Scientist: The surface this antibody Fv covers is a helical face of a BZIP domain-containing protein from Sordariomycetes, where a polar, glutamate-rich stretch runs beside a hydrophobic patch.

The target is: MNQSTQALQKRLSEAIAEHGKKQEELNEILEFLETIDNADLDQMSGSASSARNRRRKAKTQTVRDEKDRYEKKRDDLEVAMARMLEKIYEIKEALNSEAH

The starting design is: VH: QVQLKQSGPGLVQPSQSLSITCTVSGFSLTSNNVHWVRQSPGKGLEWLGVIKSNGITVYNTPFTSRLSINKDNSKSQVFFKMNSLQSNDTAIYYCARGGPKYSSYFDYWGQGTLVTVSA VL: DILLTQSPVILSVSPGERVSFSCRASQSIIFMLHWYQQRTNGSPRLLIKYVIQLEDGIPSRFSGSGSGTDFTLSINSVESEDIADYYCQQQNRKPYTFGAGTKLELK

Folding the sequences together gives this model.
């Protein structure tokens, strides 16, 4: 195996490992967002008195702000991971060309 | 070495209950999730639910009224119970270990338990 | 529920041929797709996780590609021990779902 092929294989292994780390981070974000979605459904079943309605509104806005923050983290991470995947495919294509 | 061993096959009459024990070794139920999946000619592979390391259960919606998953961490056992079986519940039932943290790929599977519901 | 459609239903090939298995999702599942092998009378065996990650102990002739809704499992040179059913599975949304499978057989 020549030096060029060994370097590409090392880069591929490192890129796959880094993508795997990002996948773990994404999984945590998705689990958290699922928890928020379930909590929103539970709270929407409550009855409305005027005092509880004001507290429920404020609590709903705080949950919505946190959901928006995590949705942005998710979206940014998905974009980054898509770019990493493109790089992984480029390295695989280069390895296929080196075989010839 | 990770292993999941299931209690043996069953013949179940309509409207009766199914109970399967999944005994695990090589990993802890306090650190791992265990999923249940069945395989039938009509619906193929079908995810039924999970018992998480912390004891929380999540069931596939059609089964929420009749499925109960429990575990005993000290005995390394997961218990699957499904009530009110009908002929379309005839399948091979598997327990399977979920991947680490929040990963829900199934890296180790039990041998399967063939359950036949008589017509 | 997310529907996974596998095609073709059956692949008939000779040893040494390259084969590809298709899995298409009814909505984006990003990279949340896994592949399993199931031999006759066996339990499913994890091959590939998250589209591209080969499980330990799986031969390097297996590989995966795709993203979003279109995914491919490939075997670059089929061997006789590869005769099995192959399934894709998504973890993007509960309930987790599987494709109906593709059977690989030898001519």
């Amino acid at each position: 195996m020549n030096q060029s092929t060994q370097a590409l294989q090392k880069r591929l292994s490192e890129a796959i490992a880094e993508h795997g780390k990002k996948q773990e981070e994404l999984n945590e974000i998705l689990e958290f967002l699922e928890t928020i979605d379930n909590a929103d459904l539970d709270q929407m079943s409550g009855s409305a008195s005027s005092a509880r309605n004001r507290r429920r509104k404020a609590k709903t806005q705080t949950v919505r702000d946190e959901k928006d923050r995590y949705e942005k983290k998710r979206d940014d991470l998905e974009v980054a991971m898509a770019r990493m995947l493109e790089k992984i495919y480029e390295i695989k294509e280069a390895l296929n060309s080196e075989a010839h | 070495q990770v292993q999941l061993k299931q209690s043996g096959p069953g013949l179940v009459q309509p409207s009766q209950s199914l109970s399967i024990t999944c005994t695990v070794s090589g990993f802890s139920l306090t650190s791992n999730n265990v999923h249940w999946v069945r395989q039938s000619p009509g619906k193929g592979l079908e995810w039924l639910g999970v018992i998480k390391s912390n004891g929380i259960t999540v069931y596939n919606t059609p089964f929420t009224s009749r499925l109960s998953i429990n575990k005993d961490n000290s005995k390394s056992q997961v218990f699957f119970k499904m009530n009110s079986l009908q002929s379309n519940d005839t399948a091979i039932y598997y327990c399977a270990r979920g991947g680490p943290k929040y990963s829900s790929y199934f890296d180790y599977w039990g041998q399967g338990t063939l359950v036949t519901v008589s017509a | 529920d997310i529907l996974l459609t596998q095609s073709p239903v059956i692949l008939s090939v000779s040893p040494g041929e390259r084969v590809s298995f298709s899995c298409r999702a009814s909505q984006s599942i990003i990279f949340m797709l896994h592949w399993y092998q199931q031999r006759t009378n066996g339990s499913p065996r994890l091959l590939i996780k998250y589209v591209i990650q080969l499980e330990d102990g799986i031969p390097s002739r297996f590989s995966g590609s795709g993203s979003g809704t279109d995914f491919t499992l490939s075997i670059n040179s089929v061997e006789s021990e590869d005769i099995a059913d192959y399934y894709c599975q998504q973890q993007n949304r509960k309930p987790y779902t599987f494709g109906a499978g593709t059977k690989l057989e030898l001519k």

Colleague: Every structure and binding effect here is computed, not measured. Numbering runs sequentially along each chain. Binder residues carry VH or VL, and the others belong to the target.

Scientist: The first step is VL K94R, in CDR-L3, where the lysine forms a salt bridge with E34. Does the predicted affinity rise or fall?

Colleague: It falls. The arginine pairs with both E31 and E34 and rests against E34, so the contacts don't explain the loss. The starting design stays.

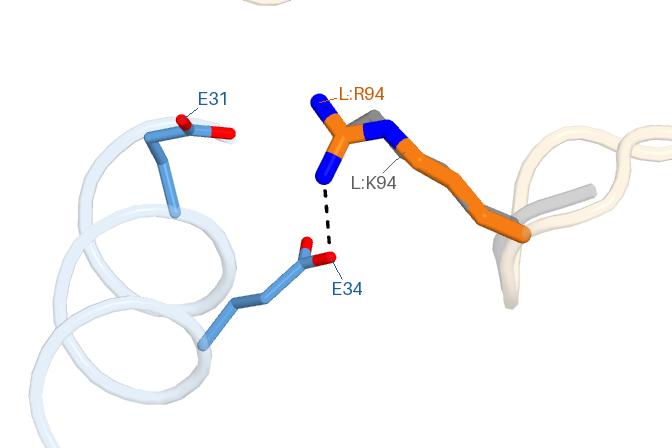
VL K94R beside E31 and E34, with the old side chain gray, the new one orange and target residues blue. These views use one predicted model apiece and draw its polar contacts as dashes; the text goes by what most predictions agree on, which may be fewer bonds.

Scientist: In CDR-L2, VL Y50 lies against Q23 and hydrogen-bonds to N27. Is VL Y50V expected to outperform the starting design?

Colleague: No, it underperforms badly and gets no reliable pose. Valine has neither the ring nor the hydroxyl, so it probably gives up both interactions.

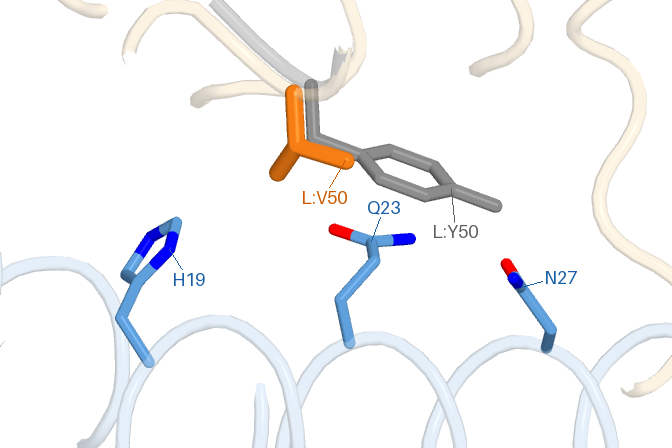
VL Y50V with target H19, Q23 and N27.

Scientist: VH S103, in CDR-H3, also hydrogen-bonds to N27. Would VH S103D hurt binding?

Colleague: Yes, it's predicted to hurt, and the variant's placement is uncertain. A negative charge may be unwelcome so near E24, E28 and E31.

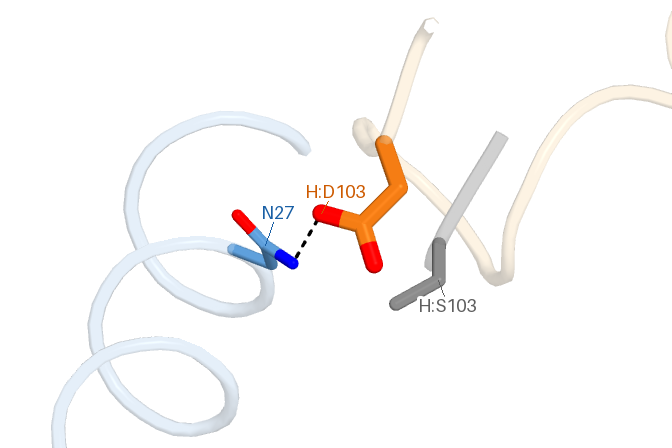
VH S103D with target N27.

Scientist: VL I30, in CDR-L1, rests on E78. Is modelled binding better after VL I30V, or not?

Colleague: Not better; about the same. Valine still reaches E78, and VL I52 picks up I16. The extra methyl group of isoleucine seems dispensable, but the mutation isn't carried forward.

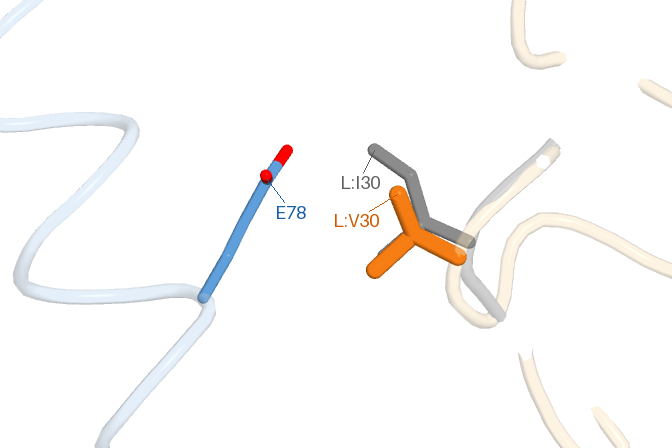
VL I30V with target E78.

Scientist: VL N92, in CDR-L3, has no lasting contact with the target. What consequence does VL N92R have?

Colleague: Predicted binding becomes stronger, making this the best design so far. The arginine forms a salt bridge with E78, which likely outweighs having the positive R74 nearby. Its neighbors shift too: VL F31 trades A82 for Q23 and L26, and VL M32 trades Q23 for L30.

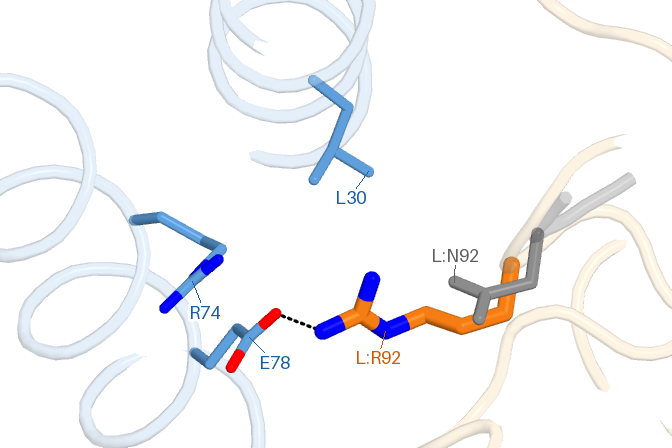
VL N92R with target L30, R74 and E78.

Scientist: In that design VL I52, in CDR-L2, sits against L85, I88 and Y89. Tell me whether VL I52Q gains or loses affinity.

Colleague: It's predicted to lose a great deal, and no dependable pose emerges. That patch is hydrophobic, and burying a polar amide against it is probably costly.

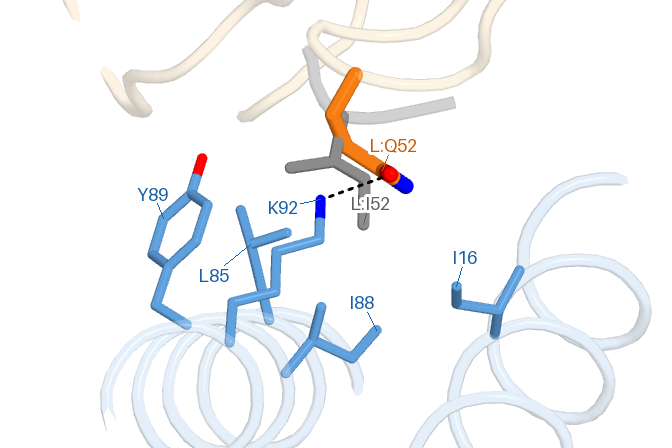
VL I52Q with target I16, L85, I88, Y89 and K92.

Scientist: Next door, VL V51 only grazes Y89. Is it fair to say VL V51L outperforms the best design so far?

Colleague: Yes, by a wide margin in the predictions, so it's carried forward. Leucine reaches L85, VL I52 gains I16 and H19, and VL F31 returns to A82, leaving Q23 and L26. A closer fit around the hydrophobic patch is the likely reason, even though VH S103 loses its hydrogen bond to N27.

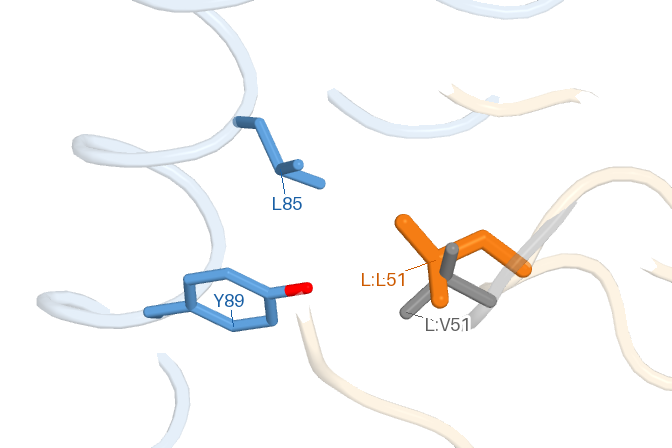
VL V51L with target L85 and Y89.

Scientist: The next step combines VH Y102F, VL I52T and VL R92W. At this point the CDR-H3 tyrosine lies across N27, E28 and E31, the isoleucine touches I16, H19 and L85, and the arginine leans on L30. Would these mutations hurt?

Colleague: Yes, they're predicted to hurt severely, leaving no trustworthy pose. Threonine brings polarity to the hydrophobic patch and tryptophan removes a positive charge, but the blame can't be assigned to any one mutation.

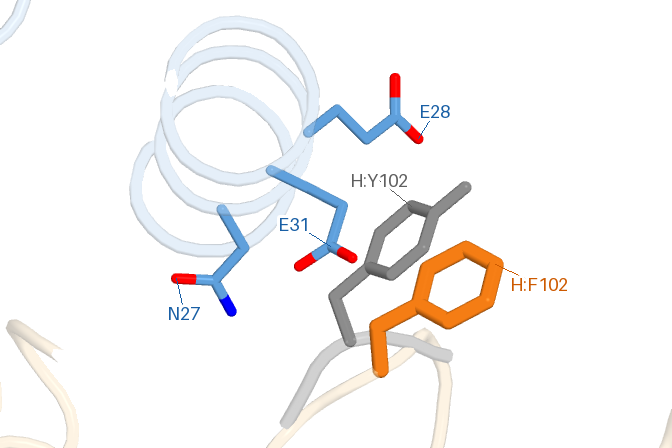
VH Y102F with target N27, E28 and E31, the variant laid onto the earlier design's pose.

Scientist: VL I30 now touches L26 as well as E78. Is binding better after VL I30W?

Colleague: It's computed to be worse, so the isoleucine stays. Tryptophan lies against E78 and hydrogen-bonds to it, and VL R92 regains its salt bridge there, but position 30 no longer touches L26. Perhaps the bulky ring fits poorly in these surroundings.

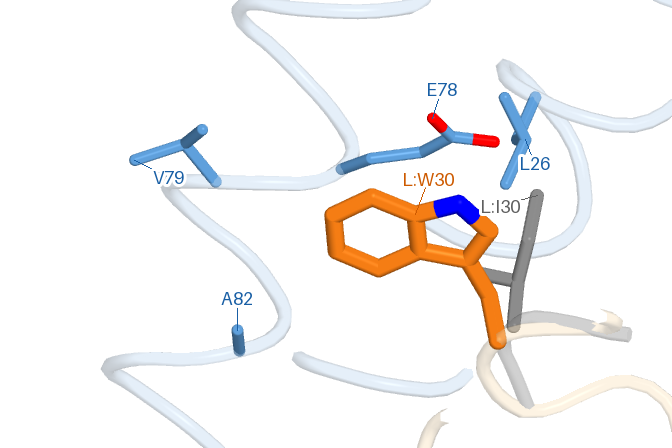
VL I30W with target L26, E78, V79 and A82.

Scientist: What does VH Y102L do, replacing the ring that covers N27, E28 and E31?

Colleague: Predicted binding becomes weaker. Leucine covers the same residues, VH K101 gains contact with E24 and a backbone hydrogen bond to N27, and VH S103 bonds to N27 again. However, VL F31 loses A82, and VL I52 loses I16 and H19. The light chain's losses may outweigh the heavy chain's gains.

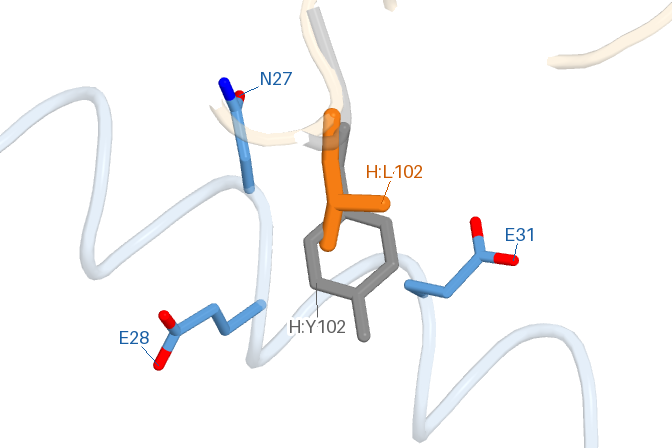
VH Y102L with target N27, E28 and E31.

Scientist: VL F31, in CDR-L1, nestles among H19, M81, A82 and L85. Does VL F31Y gain or lose affinity?

Colleague: It loses heavily in the model. Tyrosine keeps those contacts and hydrogen-bonds to the backbone of A82, yet VL I52 loses I16, and the framework residue VL G64 loses its backbone hydrogen bond to K92. Making room for the hydroxyl may push the light chain out of position.

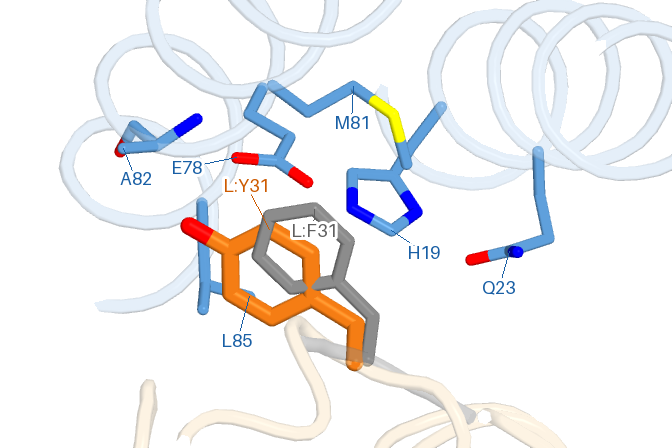
VL F31Y with target H19, Q23, E78, M81, A82 and L85.

Scientist: Now take VH Y102L, VL I30W and VL M32A together. The tyrosine covers N27, E28 and E31, the isoleucine touches L26 and E78, and the CDR-L1 methionine touches Q23 and L30. Does this variant outperform the best design so far?

Colleague: It's predicted to, and all three mutations are carried forward. Leucine keeps the tyrosine's partners, tryptophan rests on E78, and alanine makes no stable contact. VH K101 engages E24 and N27, and VH S103 bonds to N27, while VL L51 eases off L85 and VL I52 leaves H19.

The leucine and tryptophan each did worse alone, so context matters. Trimming the methionine may let them settle differently, but VL M32A isn't tested by itself, so it can't take the credit.

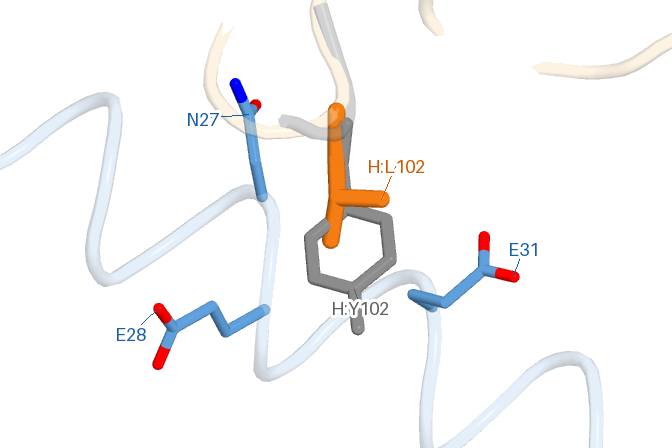
VH Y102L with target N27, E28 and E31.

Scientist: In this design VL R92 leans on L30 and pairs with E78, close to R74. Would going back with VL R92N hurt?

Colleague: Yes, it's expected to. Asparagine makes no persistent contact. Arginine is thus favored over it in both backgrounds, probably for its reach and charge.

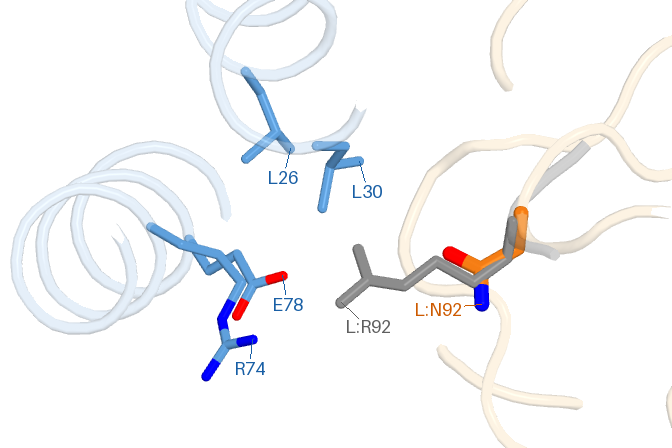
VL R92N with target L26, L30, R74 and E78.

Scientist: Consider VH K52T, VH S103H and VL K94H. The CDR-H2 lysine forms a salt bridge with E31, the serine hydrogen-bonds to N27, and the VL lysine pairs with E34. Is binding better afterward?

Colleague: No, the prediction is worse. Threonine loses hold of the target. VH H103 touches E24 and bonds to N27, and VL H94 lies against E34 and bonds to it. VL W30 adds a hydrogen bond to E78, but VH K101 lets go of E24 and N27. Giving up the salt bridges is a plausible cause, though these mutations can't be separated.

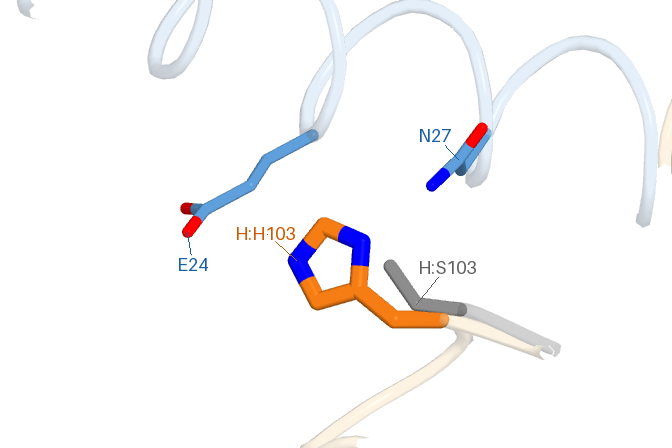
VH S103H with target E24 and N27.

Scientist: What follows from VH S103K, VL L51W and VL R92L together? The serine bonds to N27, the leucine only brushes L85 and Y89, and the arginine engages L30 and E78 near R74.

Colleague: Modelled binding becomes far weaker, with no convincing pose. Leucine can't pair with E78, and either larger side chain could crowd the interface, but none is isolated.

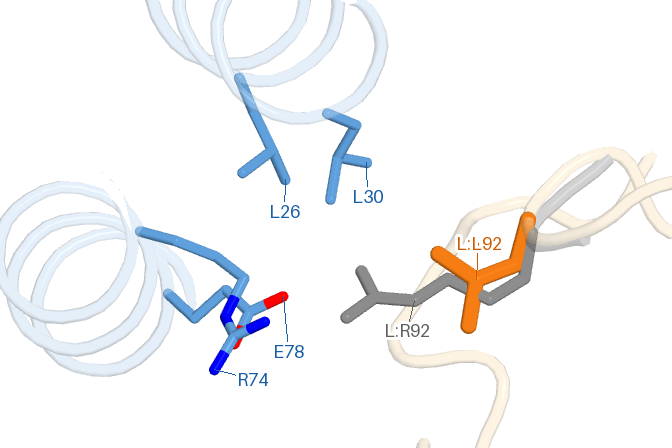
VL R92L with target L26, L30, R74 and E78, the variant laid onto the earlier design's pose.

Scientist: Another step joins VH K52R, VH L102G and VL R92L. The lysine pairs with E31, the leucine covers N27, E28 and E31, and the arginine holds L30 and E78. Is affinity gained or lost?

Colleague: A large loss is predicted, and the binder can't be placed with confidence. Glycine removes a packing side chain and may loosen CDR-H3, while the E78 salt bridge is again impossible. Each mutation's share is unknown.

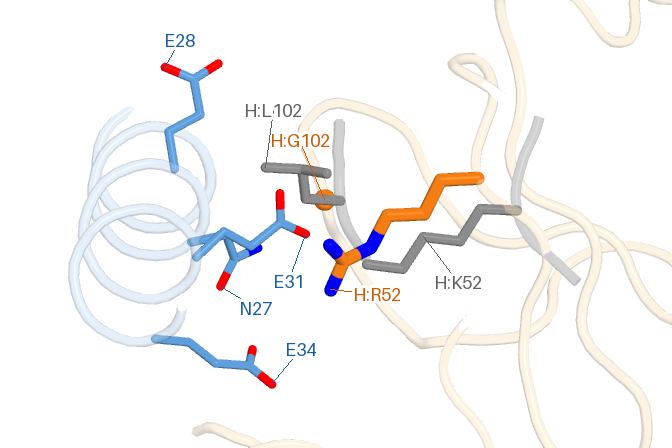
VH L102G and VH K52R with target N27, E28, E31 and E34.

Scientist: VL I52 currently lies against L85, I88 and Y89. Does VL I52V outperform the best design so far?

Colleague: No, predicted performance is on par, so the isoleucine stays. Valine touches I16 and Y89. Given the glutamine result, staying hydrophobic seems to matter more here than the exact size.

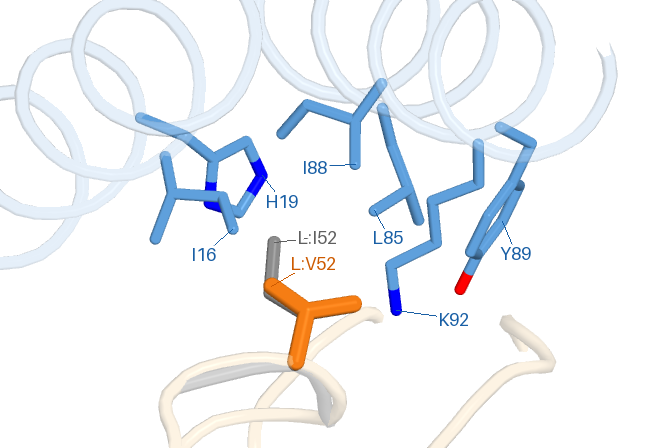
VL I52V with target I16, H19, L85, I88, Y89 and K92.

Scientist: Which design comes out best overall?

Colleague: The one carrying VH Y102L with VL I30W, M32A, V51L and N92R. It's predicted to bind far better than the start, and its modelled interface is a confident one.

Its sequence is: VH: QVQLKQSGPGLVQPSQSLSITCTVSGFSLTSNNVHWVRQSPGKGLEWLGVIKSNGITVYNTPFTSRLSINKDNSKSQVFFKMNSLQSNDTAIYYCARGGPKLSSYFDYWGQGTLVTVSA VL: DILLTQSPVILSVSPGERVSFSCRASQSIWFALHWYQQRTNGSPRLLIKYLIQLEDGIPSRFSGSGSGTDFTLSINSVESEDIADYYCQQQRRKPYTFGAGTKLELK

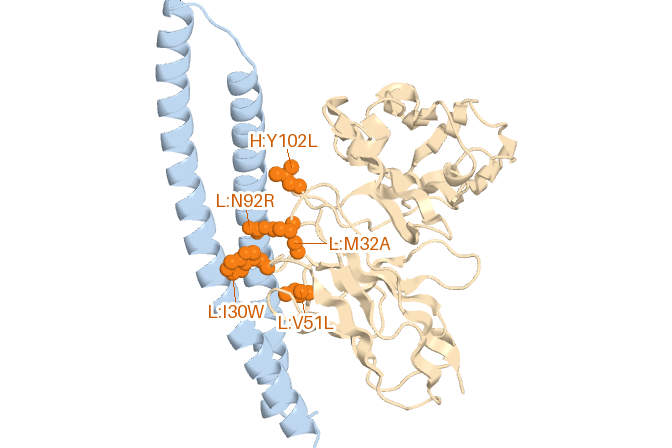
The whole final complex, target pale blue and binder pale orange, with side chains that differ from the start as orange spheres.

Scientist: So what does this target want from a binder?

Colleague: Around M81, A82, L85, I88 and Y89, the predictions favor nonpolar side chains: phenylalanine at VL 31, leucine at VL 51, and isoleucine or valine at VL 52. The framework stretch VL G64 to G66 braces that end against Y89 and K92.

At N27 they favor neutral hydrogen-bonding partners, VL Y50 and VH S103, with VH K101 and L102 packed alongside. The glutamates suit positive charges: VH K52 for E31, VL K94 for E34 and VL R92 for E78. VH L102 and VL W30 are favored only as a set with VL A32.

They argue against added polar groups on the hydrophobic patch, even a single hydroxyl, and against aspartate at VH 103, valine at VL 50 and arginine at VL 94. An extra hydrogen bond or salt bridge doesn't by itself mean better predicted binding, especially if it disturbs the surrounding fit.